Variants of a minibinder against ribosomal silencing factor RsfS

The target is ribosomal silencing factor RsfS: MRAPTLAKRIAELTLSKKAQDVVIMDLRGLTSIADFFVVCSADSDPQVRAIADAVEEGMDKKGSVPWHRESGSANWVLLDYVDVVLHVFHKNTRPFYNLEKLWGDAVFEHVSDEKPAPAKTRSRTARPAAKAKPRRRIAS

The starting binder is: QRRGKAYRLFKKGLERPGPGPKALITLLAGVVERNPDELSKETYDELMSLFRKARRSKDEKEIEEASERFNKIARDWVESQ

Folding the sequences together gives this model.
């Protein structure tokens, strides 16, 4: 699997356990450490582990195992997939290390599973007086 | 400027080393690469060599030994500033 596709796949798997602030950092040409970092936040230490486990399980179903995993800290897990390194941080721990600042000249891609904006409702704007009550938005 | 960005980032990383030996040296190797002029050439080359050894290895003992050596050099460097 090529590194950009691998990074995207890992980022998507983090979202299955509600990872927040998921960022893919393109480091190609900047360092020999890796091609990409994927960095994300969790709201609790158990969620840090849940995100890391979900990524490892999802990647294993695709025939990929991490080269290395480190999870001796409750607030930060590292999964090393060679070309891509995943960092899962507790939200309060992430700014202490601040990888984004260290690699501030990288190309950043923010990954989200937010729904697309709802399509606009059709409008019957040609007539001034038709019973045009404003339609209220209805949450679906 | 007596203490630069590498000094401050090394000190932070050594204060809170993280989930294991590779996580810390991956962070600190990034600091080395991004701040090459703050370190002597000898220190830079040795730290990066140790990082590459740990990075390529699947042997947990080899990773731990290279990382411990890396961290000792980093700590000694911080203390010498």
């Amino acid at each position: 699997m090529r590194a950009p596709t691998l990074a995207k796949r890992i980022a998507e798997l983090t979202l299955s356990k509600k990872a927040q602030d998921v960022v893919i950092m393109d480091l190609r040409g900047l360092t020999s450490i890796a091609d990409f970092f994927v960095v994300c936040s969790a709201d609790s230490d158990p969620q840090v582990r849940a995100i890391a486990d979900a990524v490892e399980e999802g990647m294993d179903k695709k025939g990929s195992v991490p080269w290395h995993r480190e999870s001796g800290s409750a607030n930060w897990v590292l999964l090393d997939y060679v070309d891509v390194v995943l960092h899962v941080f507790h939200k309060n721990t992430r700014p202490f290390y601040n990888l984004e600042k260290l690699w501030g000249d990288a190309v950043f891609e923010h990954v989200s599973d937010e729904k697309p904006a709802p399509a606009k409702t059709r409008s019957r704007t040609a007539r001034p007086a038709a019973k045009a009550k404003p339609r209220r938005r209805i949450a679906s | 400027q007596r203490r630069g960005k590498a000094y401050r980032l090394f000190k932070k990383g050594l204060e809170r080393p993280g989930p294991g030996p590779k996580a810390l040296i991956t962070l600190l190797a990034g600091v080395v690469e991004r701040n090459p002029d703050e370190l002597s050439k000898e220190t830079y080359d040795e730290l990066m060599s140790l990082f590459r050894k740990a990075r390529r290895s699947k042997d947990e003992k080899e990773i731990e030994e290279a990382s411990e050596r890396f961290n000792k050099i980093a700590r000694d460097w911080v203390e010498s500033q």

All structures and outcomes here are computed rather than measured, with each effect judged by comparing the predicted interfaces of two designs.

1. Leucine in place of Ala29, in the binder's second helix, makes predicted binding much weaker than that of the starting design. The alanine only grazes target Ile33, whereas the leucine packs against it, and binder Glu33 gains a hydrogen bond to the backbone of target Ser32. These contacts look favorable and do not explain the decline. The starting design remains the current lead.

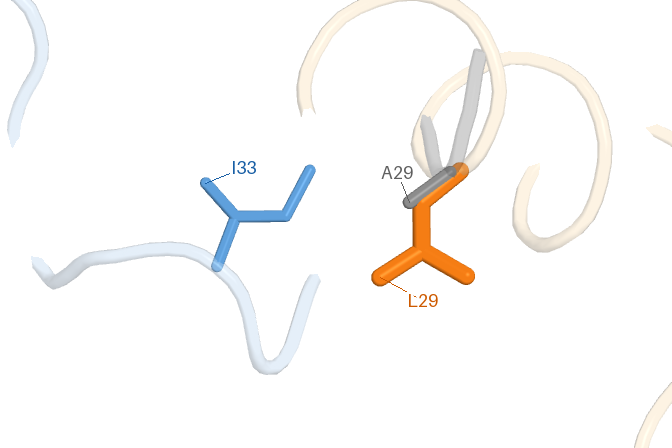
Leucine in place of binder Ala29 beside target Ile33, with the old side chain in gray, the new one in orange and the target residue in blue. Only one of the repeated predictions is pictured each time, with dashes for its possible hydrogen bonds; only those that persist from model to model count as bonds in the text.

2. With glutamate in place of Lys58, in a binder loop, predicted binding is much weaker. The lysine lies against target Trp67, but the glutamate finds no lasting partner. Binder Arg34 also loses its packing on target Leu102, although binder Leu9 picks up that residue. Lysine's long, positively charged side chain probably suits an aromatic ring better than a shorter, acidic one does. The current lead keeps Lys58.

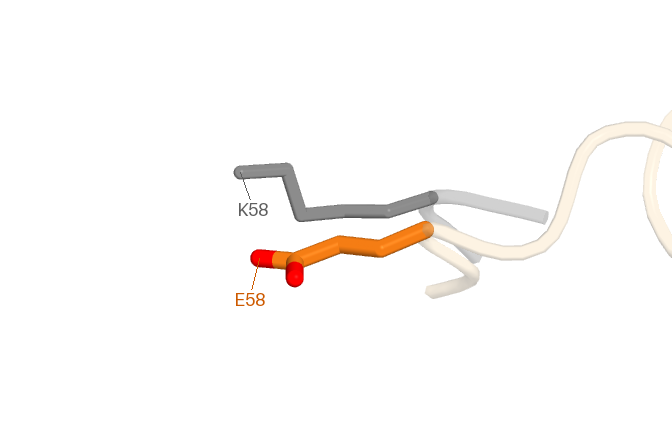
Glutamate in place of binder Lys58, with the old binder overlaid on the new pose.

3. Isoleucine in place of Glu15 and lysine in place of Ile63, in the binder's first and fourth helices, together weaken predicted binding sharply. The old residues brush target Phe96 and His68 respectively, and neither replacement keeps a steady contact. Elsewhere, the salt bridge between binder Lys22 and target Asp80 disappears, and binder Pro19 leaves target Ser71 and Ser73. The harm may be indirect, and it cannot be assigned to either substitution alone. Both are dropped.

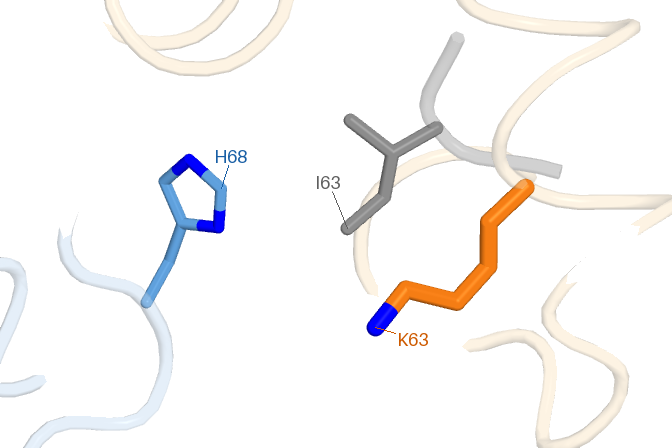
Lysine in place of binder Ile63, shown with target His68.

4. Tyrosine in place of Gly20, in the loop before the binder's second helix, gives weaker predicted binding. The glycine sits at the edge of contact with target Glu70. The tyrosine makes no stable contact, and the binder shifts on the target: its Pro19 comes off target Glu70 and Ser71, and its Arg16 loses a backbone hydrogen bond to target Tyr97. This turn may need glycine's small size or backbone freedom, and the current lead retains it.

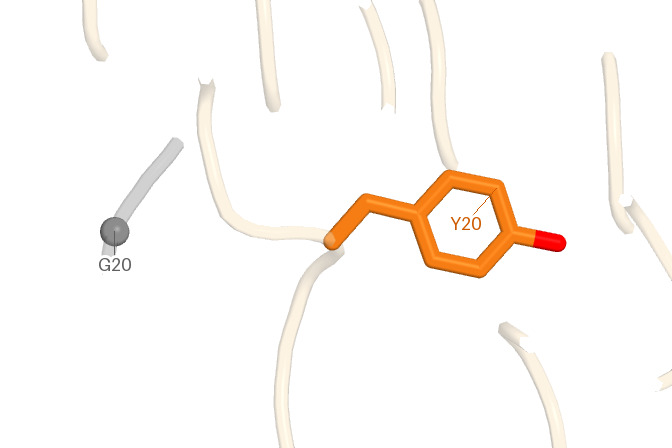
Tyrosine in place of binder Gly20, with the old binder superimposed on the new pose.

5. Methionine in place of Gly18, in the same loop, gives stronger predicted binding. The glycine lightly touches target Ser73, Trp76 and Tyr97, while the methionine holds no steady contact. Binder Ile63 now packs against target His68, but binder Arg16 and Pro19 lose the same contacts as in trial 4, so the contacts offer no clear reason for the gain. This variant becomes the current lead.

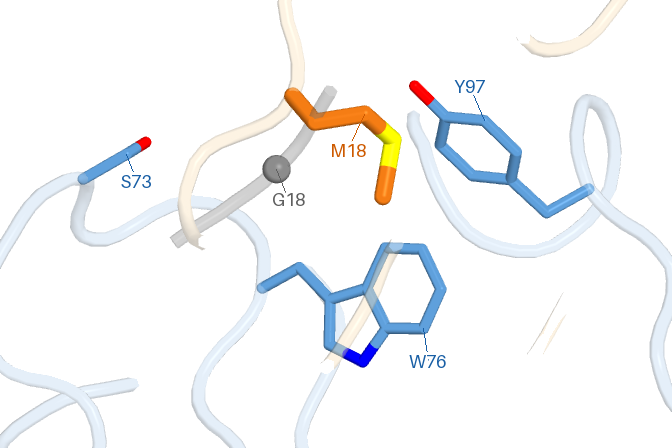
Methionine in place of binder Gly18, with target Ser73, Trp76 and Tyr97.

6. With leucine in place of Lys22, early in the binder's second helix, predicted binding is stronger. Leucine gives up the salt bridge to target Asp80, but keeps the packing on target His68 and the backbone hydrogen bond to target Glu70, and now packs on Glu70 too. Binder Arg55 and Ser57 gain hydrogen bonds from their backbones to target His68, and binder Lys58 bonds to the backbone of target Trp67. A compact nonpolar side chain may let this part of the binder settle more closely against the target strand. Leu22 joins Met18 in the current lead.

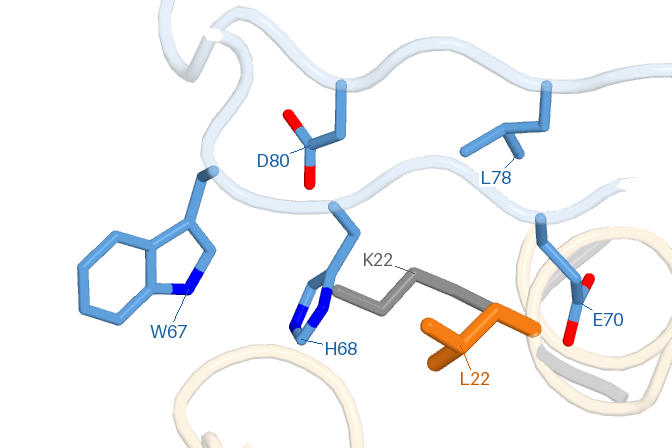
Leucine in place of binder Lys22, among target Trp67, His68, Glu70, Leu78 and Asp80.

7. Tryptophan in place of Arg34, at the far end of that helix, leaves predicted binding far weaker. The arginine rests on target Leu102 and Trp103 and forms a salt bridge with target Asp105. The tryptophan trades all of this for a hydrogen bond to the Leu102 backbone, and binder Lys12 loses its bond to the backbone of target Phe96. Arginine seems to fit because it offers both a hydrocarbon stem to the nonpolar residues and a charged tip to the acid. Arg34 stays.

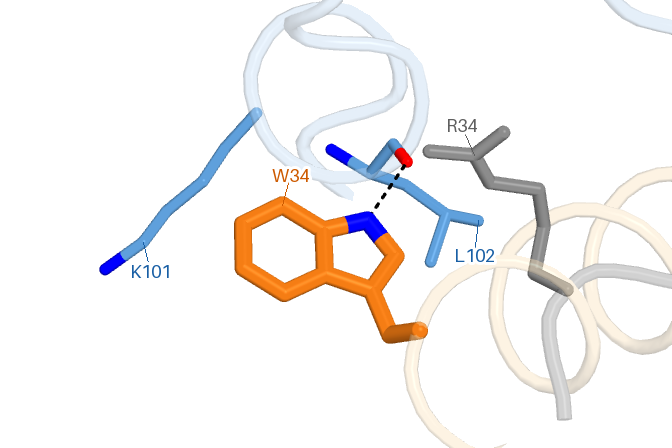
Tryptophan in place of binder Arg34 near target Lys101 and Leu102, with the old binder overlaid on the new pose.

8. Arginine in place of Gly30, also in the second helix, greatly weakens predicted binding. The glycine makes only glancing contact with target Ile33, Leu102 and Trp103. The arginine packs on Leu102 and Trp103 and hydrogen bonds to the backbones of target Leu30 and Leu102. Along the helix, however, binder Leu22, Ala23 and Val31 lose their packing on target Glu70, Leu78 and Leu102 respectively. A side chain here probably takes up room that the helix needs to lie close to the target. The current lead is unchanged.

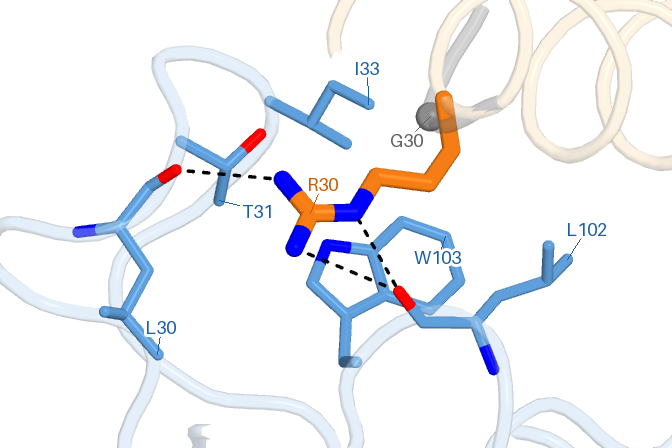
Arginine in place of binder Gly30, with target Leu30, Thr31, Ile33, Leu102 and Trp103.

9. This trial puts lysine in place of Leu22 and methionine in place of Gly30, and predicted binding is much weaker. The lysine keeps leucine's contacts with target His68 and Glu70 and adds a hydrogen bond to His68, while the methionine packs on target Ile33, Phe37 and Trp103. Yet binder Ala23 again parts from target Leu78, and binder Arg55 loses its backbone bond to target His68. Both substitutions may contribute, since one undoes trial 6 and the other fills the space at position 30. Neither is kept.

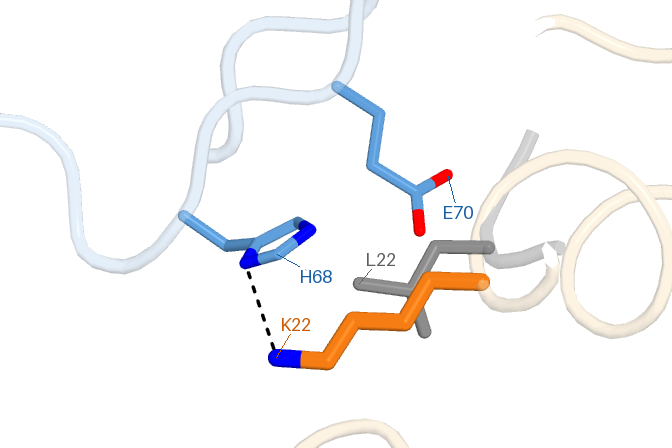
Lysine in place of binder Leu22, next to target His68 and Glu70.

10. Tyrosine in place of Leu9, in the first helix, combined with arginine in place of Gly30, yields far weaker predicted binding. The tyrosine packs on target Leu102, which the leucine hardly reaches. The arginine again lies against target Leu102 and Trp103, and this time forms a salt bridge with target Asp105. Meanwhile binder Ala23 and Arg34 lose their packing on target Leu78 and Leu102 respectively. Trial 8 suggests that the arginine could account for the result, leaving the tyrosine's own effect unknown. The current lead takes neither.

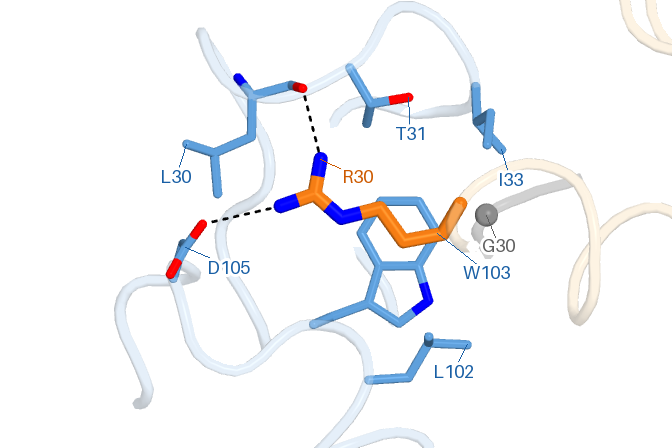
Arginine in place of binder Gly30, with target Leu30, Thr31, Ile33, Leu102, Trp103 and Asp105.

11. With proline in place of Gly30 and serine in place of Ile63, predicted binding weakens steeply. The proline packs on target Leu102 and Trp103, and the serine gives up isoleucine's faint contact with target His68. Binder Leu22 also stops packing on His68, and binder Pro21 comes off target Glu70. Proline adds bulk and lacks the backbone hydrogen bond donor that a helix uses, so it is a plausible cause, though the trial does not separate the two substitutions. Both are discarded.

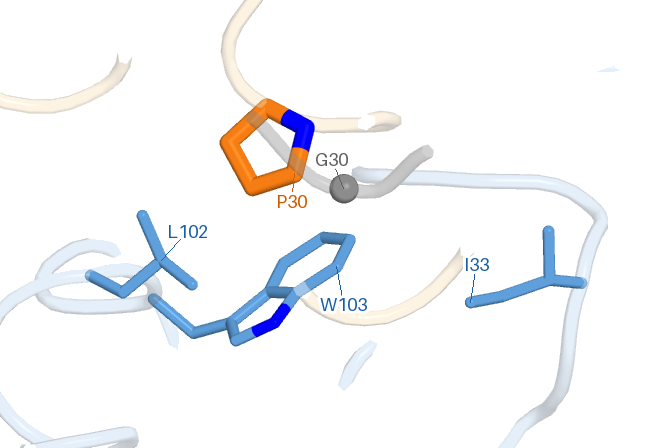
Proline in place of binder Gly30, beside target Ile33, Leu102 and Trp103.

12. Phenylalanine in place of Thr26, in the second helix, leaves predicted binding about the same. The threonine just reaches target Ile33, Phe37 and Leu78, whereas the ring packs on target Ile33, Leu78 and Val85. This nonpolar patch appears to have room for a larger residue. Binder Leu22 loses its packing on target Glu70, however, which may offset any benefit. The current lead keeps Thr26.

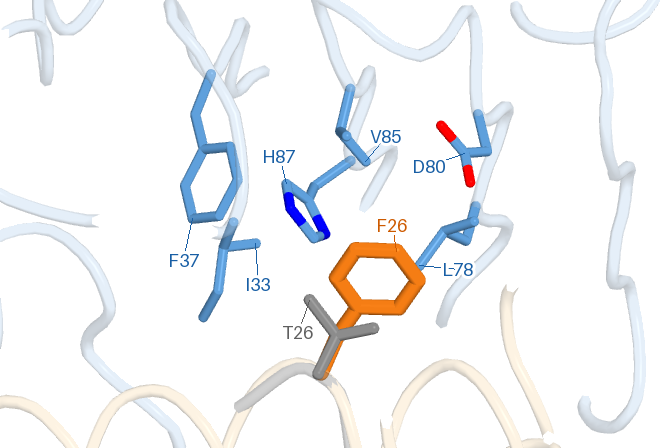
Phenylalanine in place of binder Thr26, with target Ile33, Phe37, Leu78, Asp80, Val85 and His87.

13. Glycine in place of Met18 and phenylalanine in place of Leu27 together strengthen predicted binding. From the second helix, the leucine packs only on target Tyr97, while the phenylalanine extends to target Leu99 and Leu102 as well. In the loop, where the methionine skims target Ser73, the restored glycine hydrogen bonds through its backbone to that residue. Binder Arg16 also gains packing on target Tyr97. The ring plausibly covers the nonpolar patch more fully, but the loop's new bonds may share the credit. Both substitutions pass into the current lead.

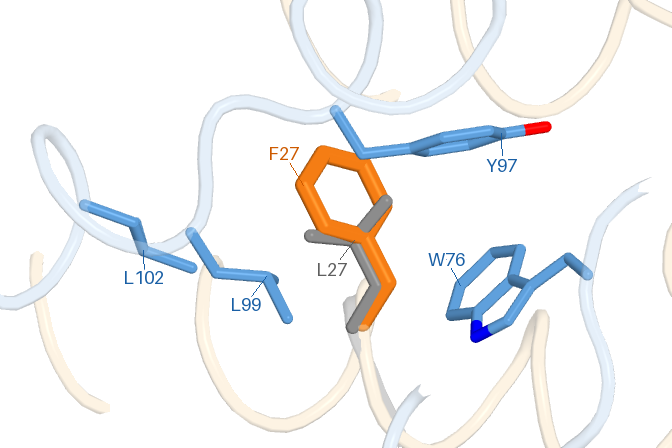
Phenylalanine in place of binder Leu27, with target Trp76, Tyr97, Leu99 and Leu102.

14. With phenylalanine in place of Arg56, in the binder's third helix, predicted binding is essentially unchanged. The arginine grazes target Trp67, and the phenylalanine does no more than brush that residue and target Val82. The position seems to lie on the rim of the interface, where exchanging a charge for a ring matters little. Arg56 is retained.

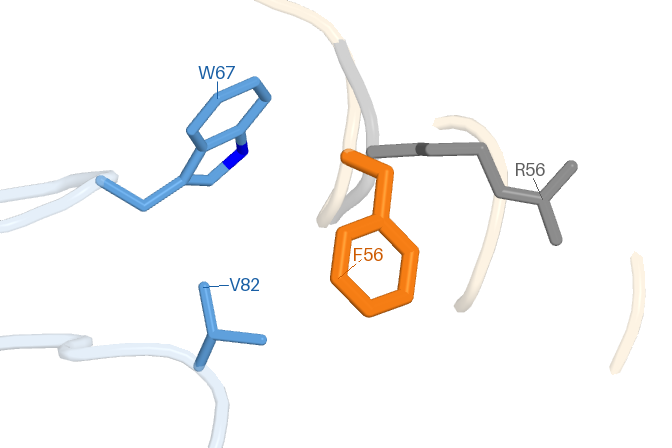
Phenylalanine in place of binder Arg56, near target Trp67 and Val82.

15. Glutamine in place of Ala23, in the second helix, and glycine in place of Ser57, in a loop, make no appreciable difference to predicted binding. The glutamine keeps alanine's backbone bond to target Glu70 and its packing on target Trp76 and Leu78. It adds packing on target Glu70 and Ser71 and hydrogen bonds to the backbones of Glu70 and Trp76. The glycine loses serine's backbone bond to target His68, and binder Arg55 and Lys58 lose contacts with target Trp67. Gains and losses may cancel, and the current lead stands.

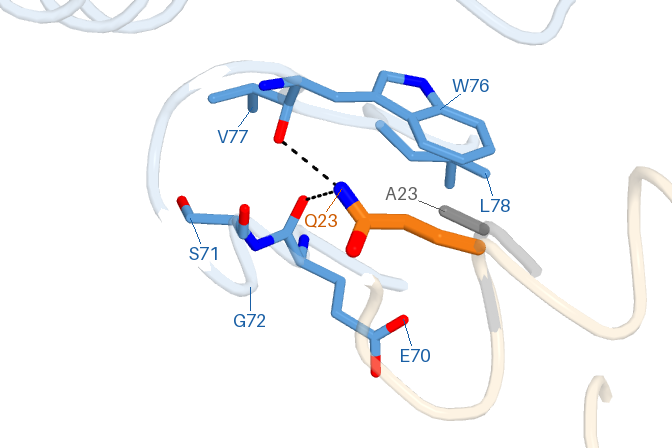
Glutamine in place of binder Ala23, with target Glu70, Ser71, Gly72, Trp76, Val77 and Leu78.

16. Glycine in place of Leu22 and phenylalanine in place of Leu28, both in the second helix, make predicted binding much weaker. The glycine loses leucine's contacts with target His68 and Glu70 and only skims target Leu78. The backbone bonds from binder Arg55 and Ser57 to target His68 go too. Neither residue at position 28 touches the target steadily, so removing Leu22 is the likelier cause, although the ring could affect the binder's own fold. Neither substitution is carried forward.

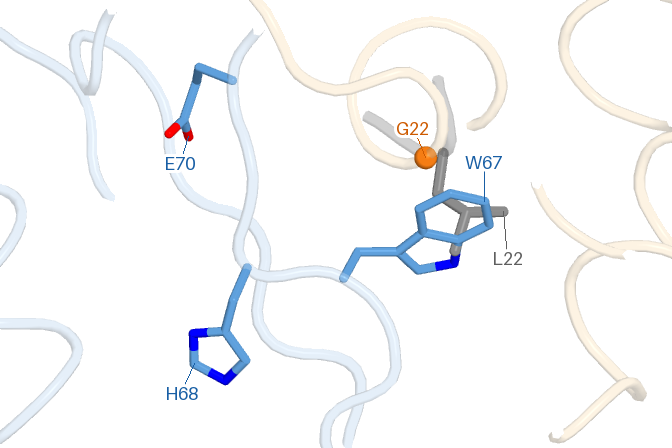
Glycine in place of binder Leu22, with target Trp67, His68 and Glu70.

The best design overall is the one from trial 13: QRRGKAYRLFKKGLERPGPGPLALITFLAGVVERNPDELSKETYDELMSLFRKARRSKDEKEIEEASERFNKIARDWVESQ

It differs from the start by leucine in place of Lys22 and phenylalanine in place of Leu27, position 18 having returned to glycine. Its interface is modelled with confidence, and its predicted binding is far stronger than that of the starting design.

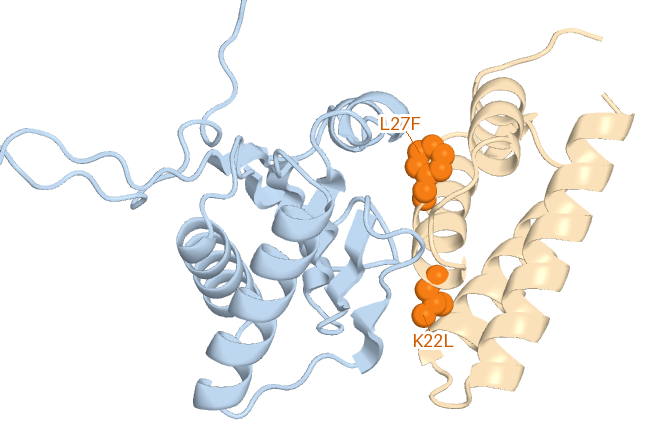
The whole final complex, with the target in pale blue, the binder in pale orange and the side chains that differ from the start, Leu22 and Phe27, as orange spheres.

Against RsfS, the predictions favor a binder whose second helix lies close to the target with a largely nonpolar face. Leucine is preferred at binder position 22, against target His68 and Glu70, and alanine suffices at 23, against target Trp76 and Leu78. Phenylalanine at 27, tested only together with glycine at 18, covers target Tyr97, Leu99 and Leu102. Glycine is favored at 30, and arginine at 34, where it both packs on target Leu102 and Trp103 and pairs with target Asp105.

Around that helix, the predictions favor glycine at binder position 20 and lysine at 58, beside target Trp67. The best design also keeps binder Lys12 and Arg16 on target Phe96, binder Glu33 on target Thr31 and Ser32, binder Phe51 on target Ile33 and binder Arg55 paired with target Asp80, though no trial varies these. The changes to avoid in the binder are added bulk at 20, 29 or 30, a return to lysine or loss of the side chain at 22, tryptophan at 34 and an acidic residue at 58. Phenylalanine at 26 or 56 is tolerated without gain. Extra contacts at one position do not ensure stronger predicted binding, so each should be weighed against what the rest of the interface gives up.